# Side-chain substitutions in a nanobody against Alba

The target is the archaeal DNA/RNA-binding protein Alba.

Target sequence: MSAQPSSIYIGKKPLLNYVLAAMINFNSGVDTVILKARGNMIGKAVDVARMVIERMLNTVKIEDIKIDSEFIEQEGGGKRRVSTIEITLKHELA

Starting nanobody, numbered sequentially along the chain: QVQLVESGGGLVQAGGSLRLSCAASGFTGIVWRMEWYRQAPGKEREGLAFISSNGHGTRYADSVKGRFTISRDNAKNTVYLQMNSLKPEDTAVYYCNVKLLLESFVLEDYWGQGTQVTVSA

Folding the sequences together gives this model.
């Protein structure tokens, strides 16, 4: 039976807010959290992933990383392509 | 000083039940969650279950899912492990663990002394 994954969209809030959100999700009993980010937030998502692993005493592992792209609307019309990332974190009982 | 004291261990026949208790005191931080572990002779310690501080988040290792139940009593700062359908392979020293949440969301471990559970055929 698959876990009930939770998704966290990385944005402008302080880094530690996203770290805490991931920890709270794992503490609720789910075993999988997916960090999602695009464009200039991708580096921040990587930082969040690494810090969650450290704060969870290495009981969390990176299970998968998906890299893709999507189109977003530009001011003045038209669309541009932006990179996306999905980092899947898995919590295991130590 | 944080202290965790396990009790309720003992000798039981296969198929039987035991209820372990872990009384916790002396916390200087925020309890994040409470956990049970066990270690059989010659084996690595394994995590069995955790329960979040509000009691709603639980998770179990596959080896005990359906047979063991973790619960807590916040008023007594006590966590329990109800162990049913015990098997000889459940023979081990059982340990309570508390994770405290410190500043910057760092977790810190505290361990009890352990209680022996022996399951005879």
């Amino acid at each position: 039976m698959s876990a009930q994954p939770s998704s966290i969209y990385i944005g402008k809030k302080p880094l530690l807010n996203y770290v805490l959100a991931a920890m709270i999700n794992f503490n609720s009993g789910v075993d999988t959290v997916i960090l999602k980010a695009r464009g200039n937030m991708i580096g921040k998502a990587v930082d969040v992933a690494r810090m969650v692993i450290e704060r969870m005493l290495n009981t969390v592992k990176i299970e998968d990383i998906k890299i893709d792209s999507e189109f977003i609307e530009q001011e003045g019309g038209g669309k541009r392509r932006v990179s996306t990332i999905e980092i899947t974190l898995k919590h295991e009982l130590a | 000083q944080v202290q965790l004291v396990e009790s309720g261990g003992g000798l039981v026949q296969a198929g039987g039940s035991l209820r372990l208790s872990c009384a916790a005191s002396g916390f200087t931080g925020i309890v994040w969650r409470m956990e049970w572990y066990r270690q059989a002779p010659g084996k690595e310690r394994e995590g069995l279950a955790f329960i979040s501080s509000n009691g709603h988040g639980t998770r179990y290792a596959d080896s005990v899912k359906g047979r063991f139940t973790i619960s807590r009593d916040n008023a007594k700062n006590t966590v329990y492990l109800q162990m049913n359908s015990l098997k000889p392979e459940d023979t081990a020293v059982y340990y309570c663990n508390v994770k405290l949440l410190l500043e910057s969301f760092v977790l810190e471990d505290y361990w009890g002394q352990g209680t022996q559970v022996t399951v005879s055929a």

All structures and changes in binding described here are predictions, not measurements.

## 1. G47I, F50Y and S104H

The G47I, F50Y and S104H variant is predicted to be a worse binder than the starting design, which remains the baseline. In the binder's framework, Ile47 rests against target Glu92 and Leu93, where glycine only grazes Leu93 and Ala94. In CDR2, Tyr50 trades packing against target Asn27 for a hydrogen bond to the Phe26 backbone. In CDR3, His104 keeps the backbone hydrogen bond to target Arg55. Binder Arg59 loses its hydrogen bonds to target His91, which may outweigh the new contacts, but no single substitution can be blamed.

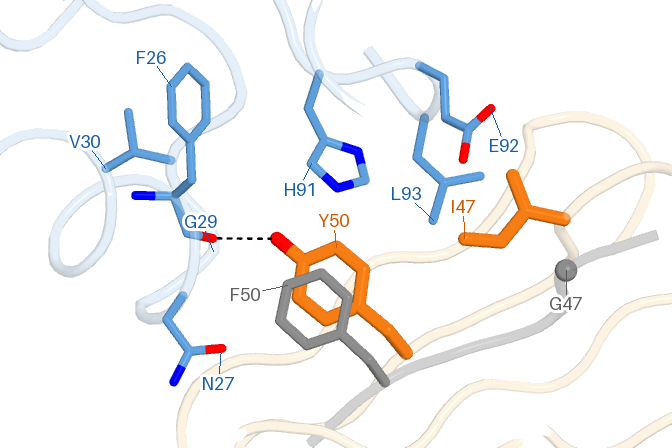
F50Y and G47I near target Phe26, Asn27, His91, Glu92 and Leu93, with old side chains gray, new ones orange and target residues blue. Only one of the repeated predictions is pictured each time, with dashes for its possible hydrogen bonds; the text goes by what most predictions agree on, which may be fewer bonds.

## 2. S52T, L101I and D109E

For S52T, L101I and D109E together, the computed result is much weaker binding. In the baseline, binder Ser52 and Leu101 brush target Asn27 and Met23, respectively, while binder Asp109 lies against target Leu57. The variant cannot be placed reliably on Alba, so contacts offer no explanation, and it is dropped.

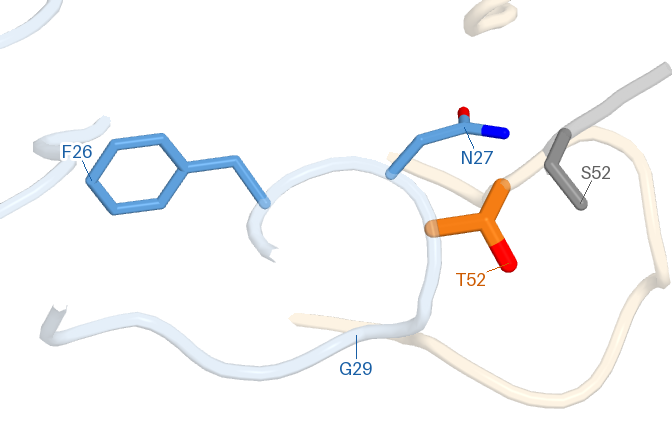
S52T beside target Phe26, Asn27 and Gly29.

## 3. F105L

The modeled complex suggests that F105L tightens binding. Phe105, in CDR3, lies on a hydrophobic helical surface formed by target Leu16, Leu20 and Met23. Leucine keeps these partners and adds Val19, probably because its smaller, nonplanar side chain settles more closely between them than a rigid ring. This variant becomes the baseline.

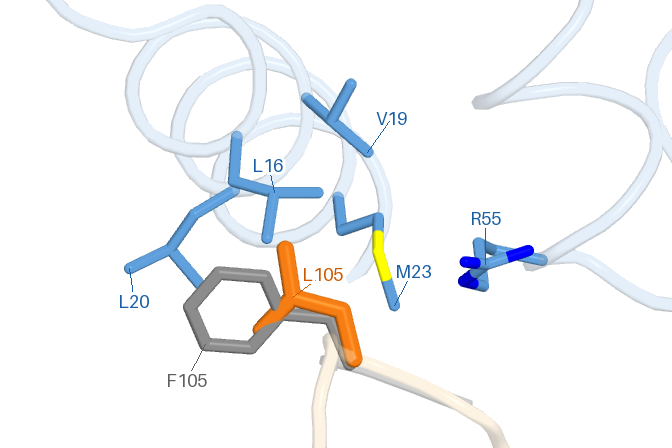
F105L with target Leu16, Val19, Leu20, Met23 and Arg55.

## 4. S52Y

The S52Y variant is expected to bind far worse than the baseline and is discarded. Serine at this CDR2 position makes only glancing contact with target Asn27, and tyrosine yields no dependable complex. There may be too little room for an aromatic ring.

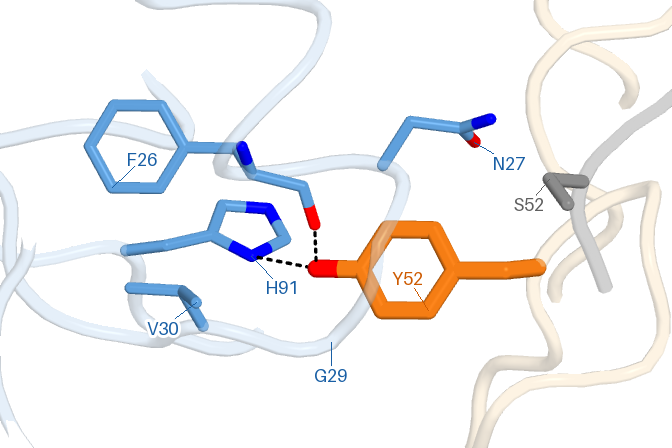
S52Y near target Phe26, Asn27, Gly29, Val30 and His91.

## 5. K99R

Computed binding for K99R is much weaker. Lys99, in CDR3, lies against target Leu57. Arginine preserves the charge but ends in a broader group that may fit poorly here, although there is no trustworthy model of the complex to confirm this. Lysine stays.

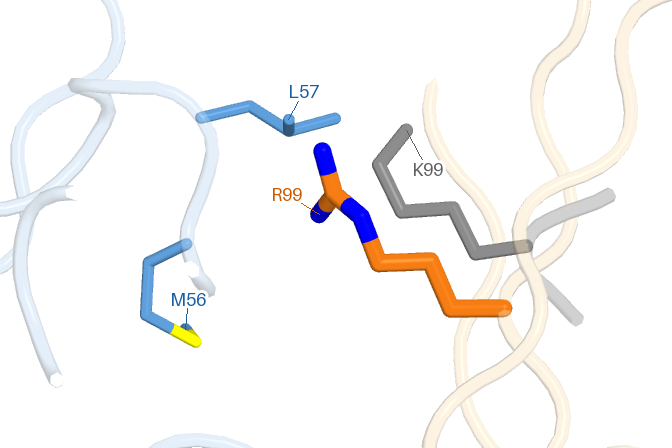
K99R beside target Met56 and Leu57.

## 6. G47L, K99R and L105W

Modeling suggests that G47L, K99R and L105W together greatly loosen binding. In the baseline, binder Gly47 skims target Leu93 and Ala94, Lys99 meets target Leu57, and Leu105 covers the target's hydrophobic helix. No reliable arrangement emerges for the variant, which is set aside. K99R is damaging alone and could account for the result, so little follows about the other two substitutions.

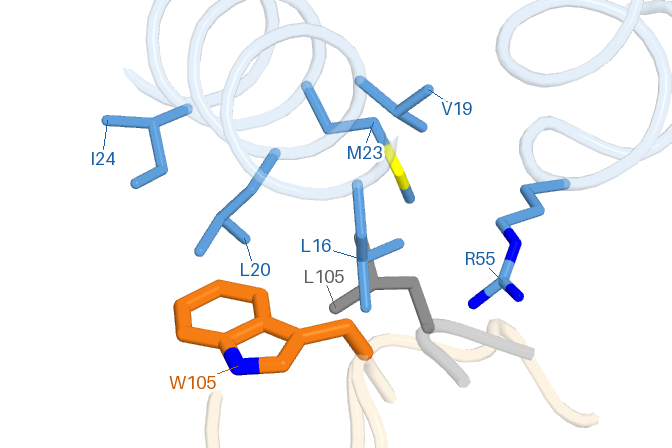
L105W with target Leu16, Val19, Leu20, Met23, Ile24 and Arg55.

## 7. S53G, S104F and E108K

The S53G, S104F and E108K variant is predicted to be a better binder, and all three substitutions enter the baseline. Their own contacts do not explain the gain: binder residue 53 still grazes target Asn27, residue 104 keeps its backbone hydrogen bond to target Arg55, and residue 108 has no lasting contact. In CDR1, Arg33 gains a hydrogen bond to target Asn27. This indirect change may help, but it cannot be traced to one substitution.

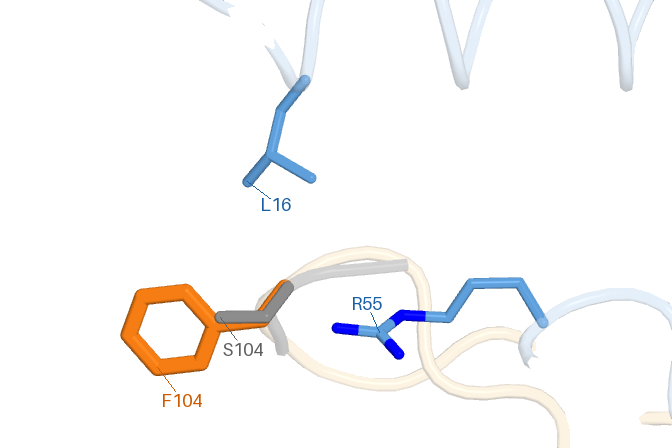
S104F near target Leu16 and Arg55.

## 8. F104I

For F104I, the calculation gives weaker binding, so Phe104 stays. Both residues make the backbone hydrogen bond to target Arg55, leaving the loss unexplained by contacts. Isoleucine branches at its β-carbon, next to the backbone, and may constrain the CDR3 loop unfavorably.

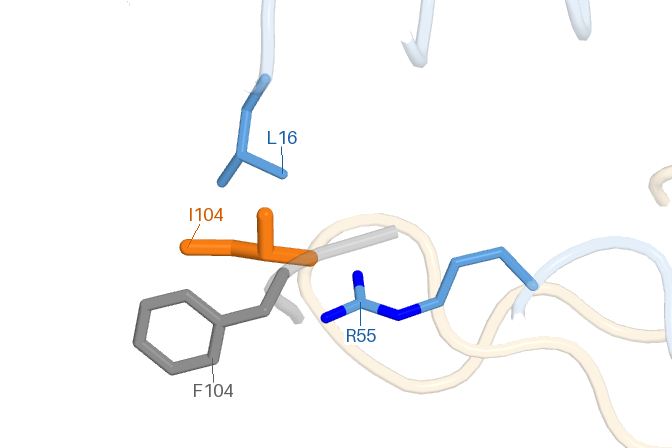
F104I near target Leu16 and Arg55.

## 9. V106I

The modeled complex suggests that V106I leaves binding about the same, and valine is retained. Either side chain at this CDR3 position leans on target Arg55. Binder Leu105 loses the backbone hydrogen bond it makes to that arginine in the baseline, and binder Leu107 loses contact with target Met56 and Leu57. These interactions appear to be dispensable here.

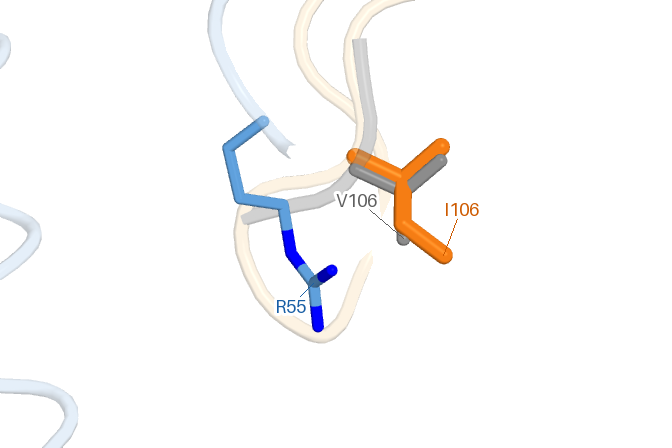
V106I beside target Arg55.

## 10. L105I

The L105I variant is predicted to be a far worse binder and is rejected. Isoleucine keeps contact with target Leu16, Leu20 and Met23, as well as the backbone bond to Arg55, but no longer reaches Val19. Binder Arg33 also loses its hydrogen bond to target Asn27. Because leucine and isoleucine are isomers, the site appears to select for shape as well as hydrophobicity.

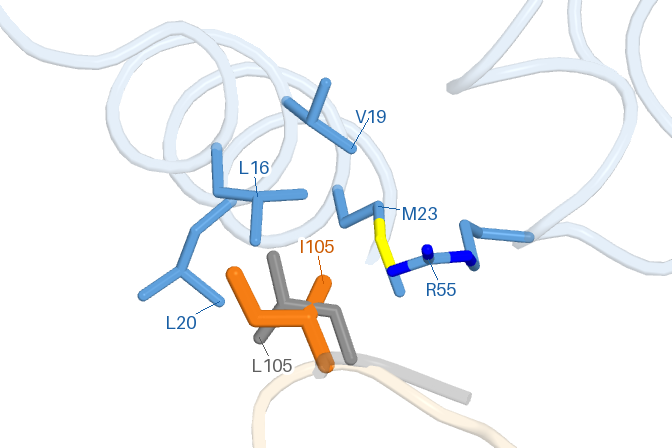
L105I with target Leu16, Val19, Leu20, Met23 and Arg55.

## 11. F104L

Computed binding for F104L is essentially unaltered, and the baseline keeps Phe104. The backbone bond from this position to target Arg55 persists, although binder Leu105 loses its own and binder Leu107 leaves target Met56. That leucine is tolerated where isoleucine is not suggests that a ring is unnecessary and β-branching is unfavorable.

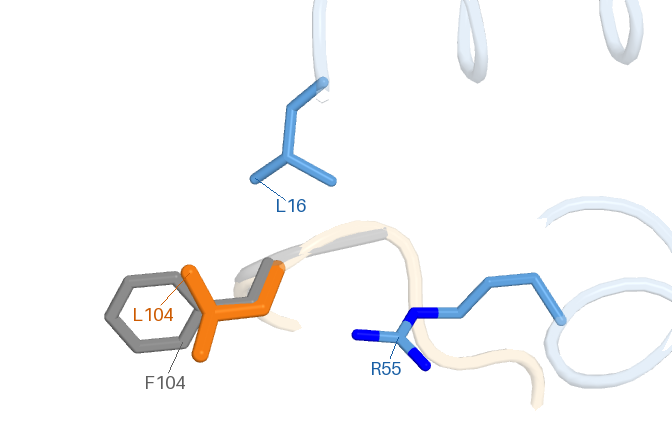
F104L near target Leu16 and Arg55.

## 12. G47M, L101M and L105F

In the model, G47M, L101M and L105F together loosen binding sharply, and none is kept. Binder Met47 gains packing against target Glu92 and Leu93, while Met101, like leucine, only brushes target Met23. Phe105 gives up target Val19 and the backbone bond to Arg55. Elsewhere, binder Leu107 reaches target Arg55, and framework Tyr37 loses target Ala94. Reversing the favorable F105L probably contributes, though the other substitutions may add to the loss.

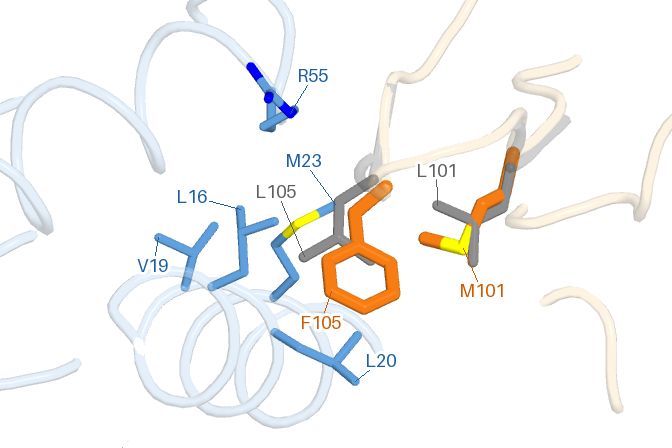
L105F and L101M with target Leu16, Val19, Leu20, Met23 and Arg55.

## 13. L107F

The L107F variant is expected to bind far worse, so leucine remains. Leu107, in CDR3, sits among target Met23, Met56 and Leu57. Phenylalanine loses Met56, while binder Val106 parts from target Arg55 and binder Arg59 from target Gly29. The Met56 contact disappears without penalty in variants 9 and 11, so the likelier cause is a bulky ring disturbing the wider interface.

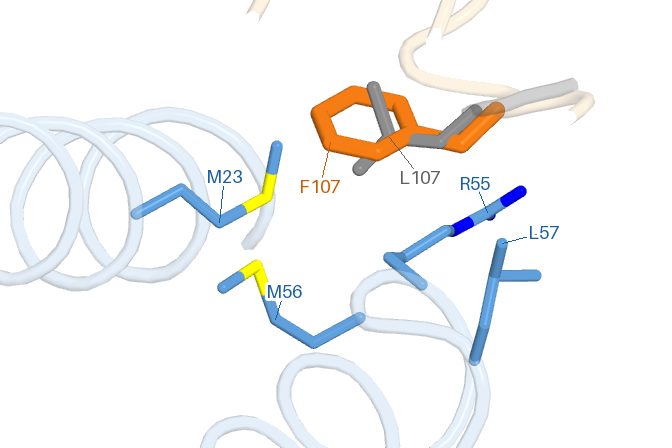
L107F among target Met23, Arg55, Met56 and Leu57.

## 14. D109S

For D109S, the computed result is tighter binding, and Ser109 joins the baseline. Aspartate at this CDR3 position rests against target Leu57, which serine scarcely reaches. Binder Leu105 also loses its backbone bond to target Arg55, so added contacts cannot explain the gain. One possibility is that serine avoids the cost of stripping water from a carboxylate beside a hydrophobic residue.

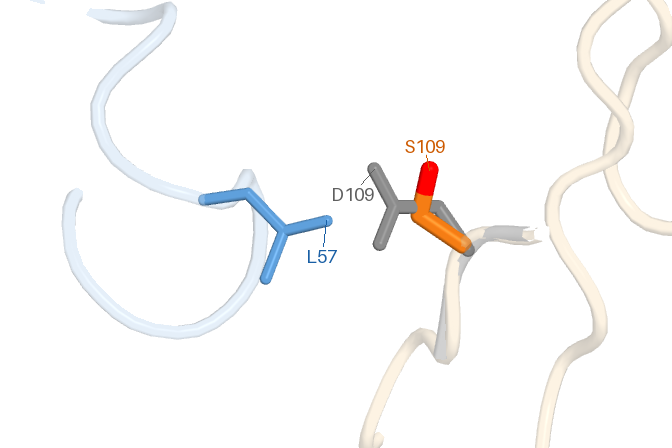
D109S beside target Leu57.

## 15. V106I

With Ser109 now in the binder, the model suggests that V106I makes no appreciable difference to binding. Isoleucine lies against target Arg55 just as valine does, and its extra carbon finds no new partner. Valine stays.

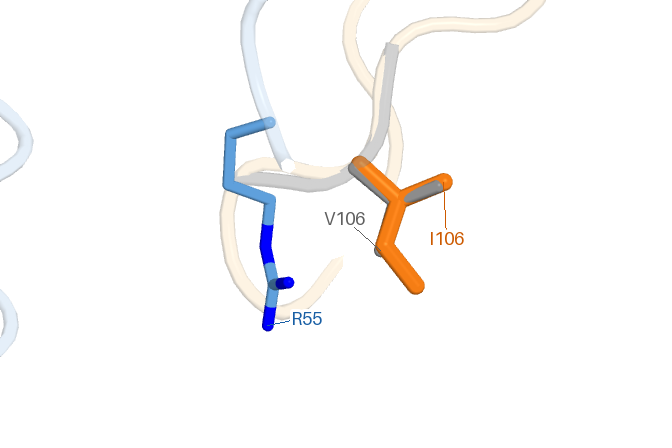
V106I next to target Arg55.

## 16. I30Y

The I30Y variant is predicted to bind about as well as the baseline and is not adopted. Neither residue at this CDR1 position makes persistent contact with Alba, which may explain the tolerance. Binder Tyr37 loses contact with target Ala94 at no evident cost.

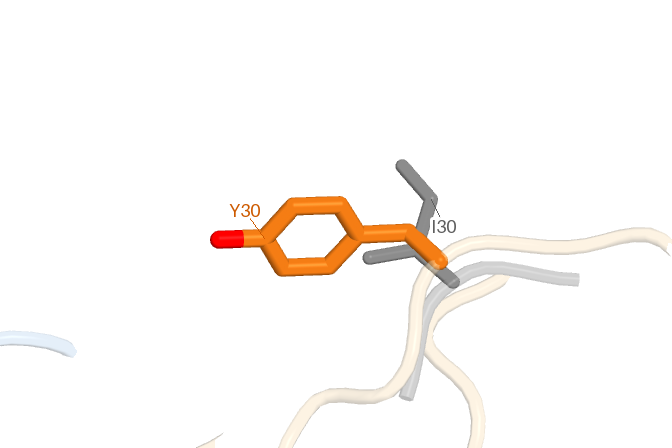
I30Y, with no target residue close enough to be drawn.

## 17. F50L, G53I and L105W

Computed binding for F50L, G53I and L105W together is much weaker, and the baseline stands. Binder Leu50 keeps target Leu93 but loses Asn27 and His91, while Ile53, like glycine, only skims target Asn27. Trp105 gains a backbone bond to target Arg55 but retains only Leu20 of the hydrophobic patch. Binder Val106 also leaves target Arg55. New packing and hydrogen bonding between binder Ser52 and target Asn27 apparently cannot offset these losses, though each substitution's share is unknown.

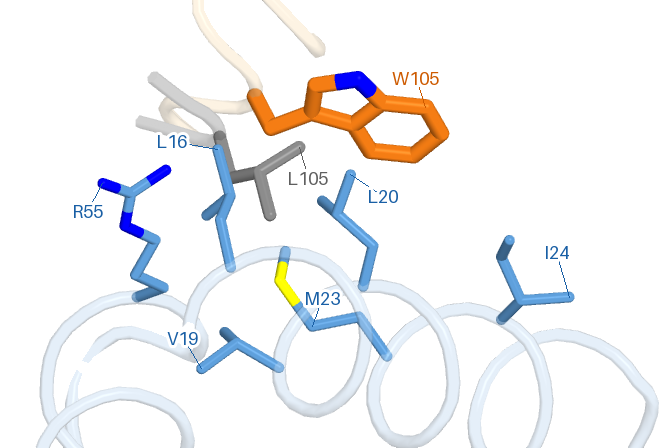
L105W with target Leu16, Val19, Leu20, Met23, Ile24 and Arg55.

## 18. E103P

The modeled complex suggests that E103P leaves binding largely unchanged. Neither glutamate nor proline at this CDR3 position steadily engages Alba, and added packing of binder Arg33 against target Asn27 brings no clear benefit. Glutamate is retained.

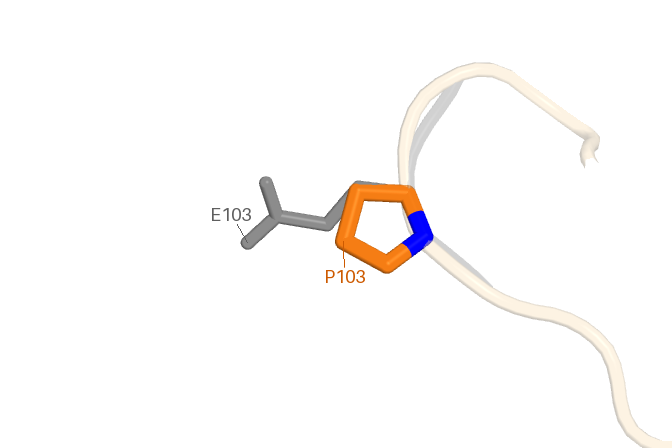
E103P, with no target residue near enough to be shown.

## The final design

The best design is variant 14, which carries S53G, S104F, F105L, E108K and D109S. It is predicted to bind far better than the starting nanobody, and its interface is modeled with confidence.

Final sequence: QVQLVESGGGLVQAGGSLRLSCAASGFTGIVWRMEWYRQAPGKEREGLAFISGNGHGTRYADSVKGRFTISRDNAKNTVYLQMNSLKPEDTAVYYCNVKLLLEFLVLKSYWGQGTQVTVSA

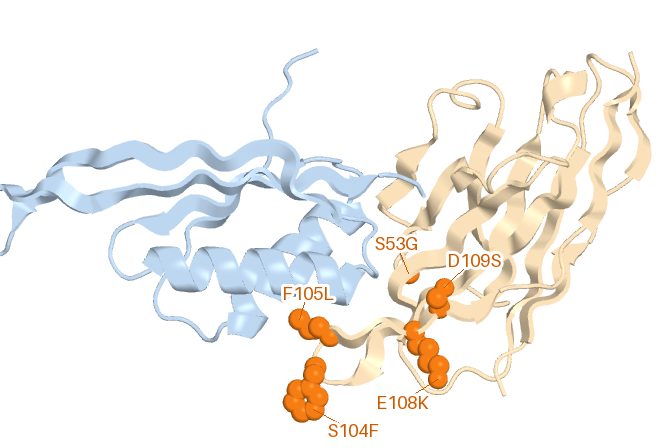
The final complex, with Alba pale blue, the nanobody pale orange and side chains that differ from the start as orange spheres.

## What Alba wants from a binder

The predictions favor precisely shaped aliphatic side chains in CDR3. Leucine at 105 spans target Leu16, Val19, Leu20 and Met23, whereas phenylalanine and isoleucine miss Val19 and fare worse. Leucine is also preferred to phenylalanine at 107, against target Met23. Beside target Arg55, position 106 accepts valine or isoleucine, and position 104, which bonds through its backbone, does better with phenylalanine or leucine than with isoleucine. Near target Leu57, the models prefer lysine to arginine at 99 and serine to aspartate at 109.

The rest of the modeled interface combines aromatic packing with hydrogen bonds. Binder Trp32 covers target Met23 and Ile24 and bonds to Asn27, binder Phe50 meets target Asn27, His91 and Leu93, and binder Arg33 and Arg59 both bond to target His91. None of these is varied alone, so their importance is inferred from structure. The predictions argue against tyrosine at 52, while larger residues at 47 appear only in unfavorable combinations and remain unresolved. The substitutions at 30 and 103, which lack steady contact with Alba, offer no predicted gain.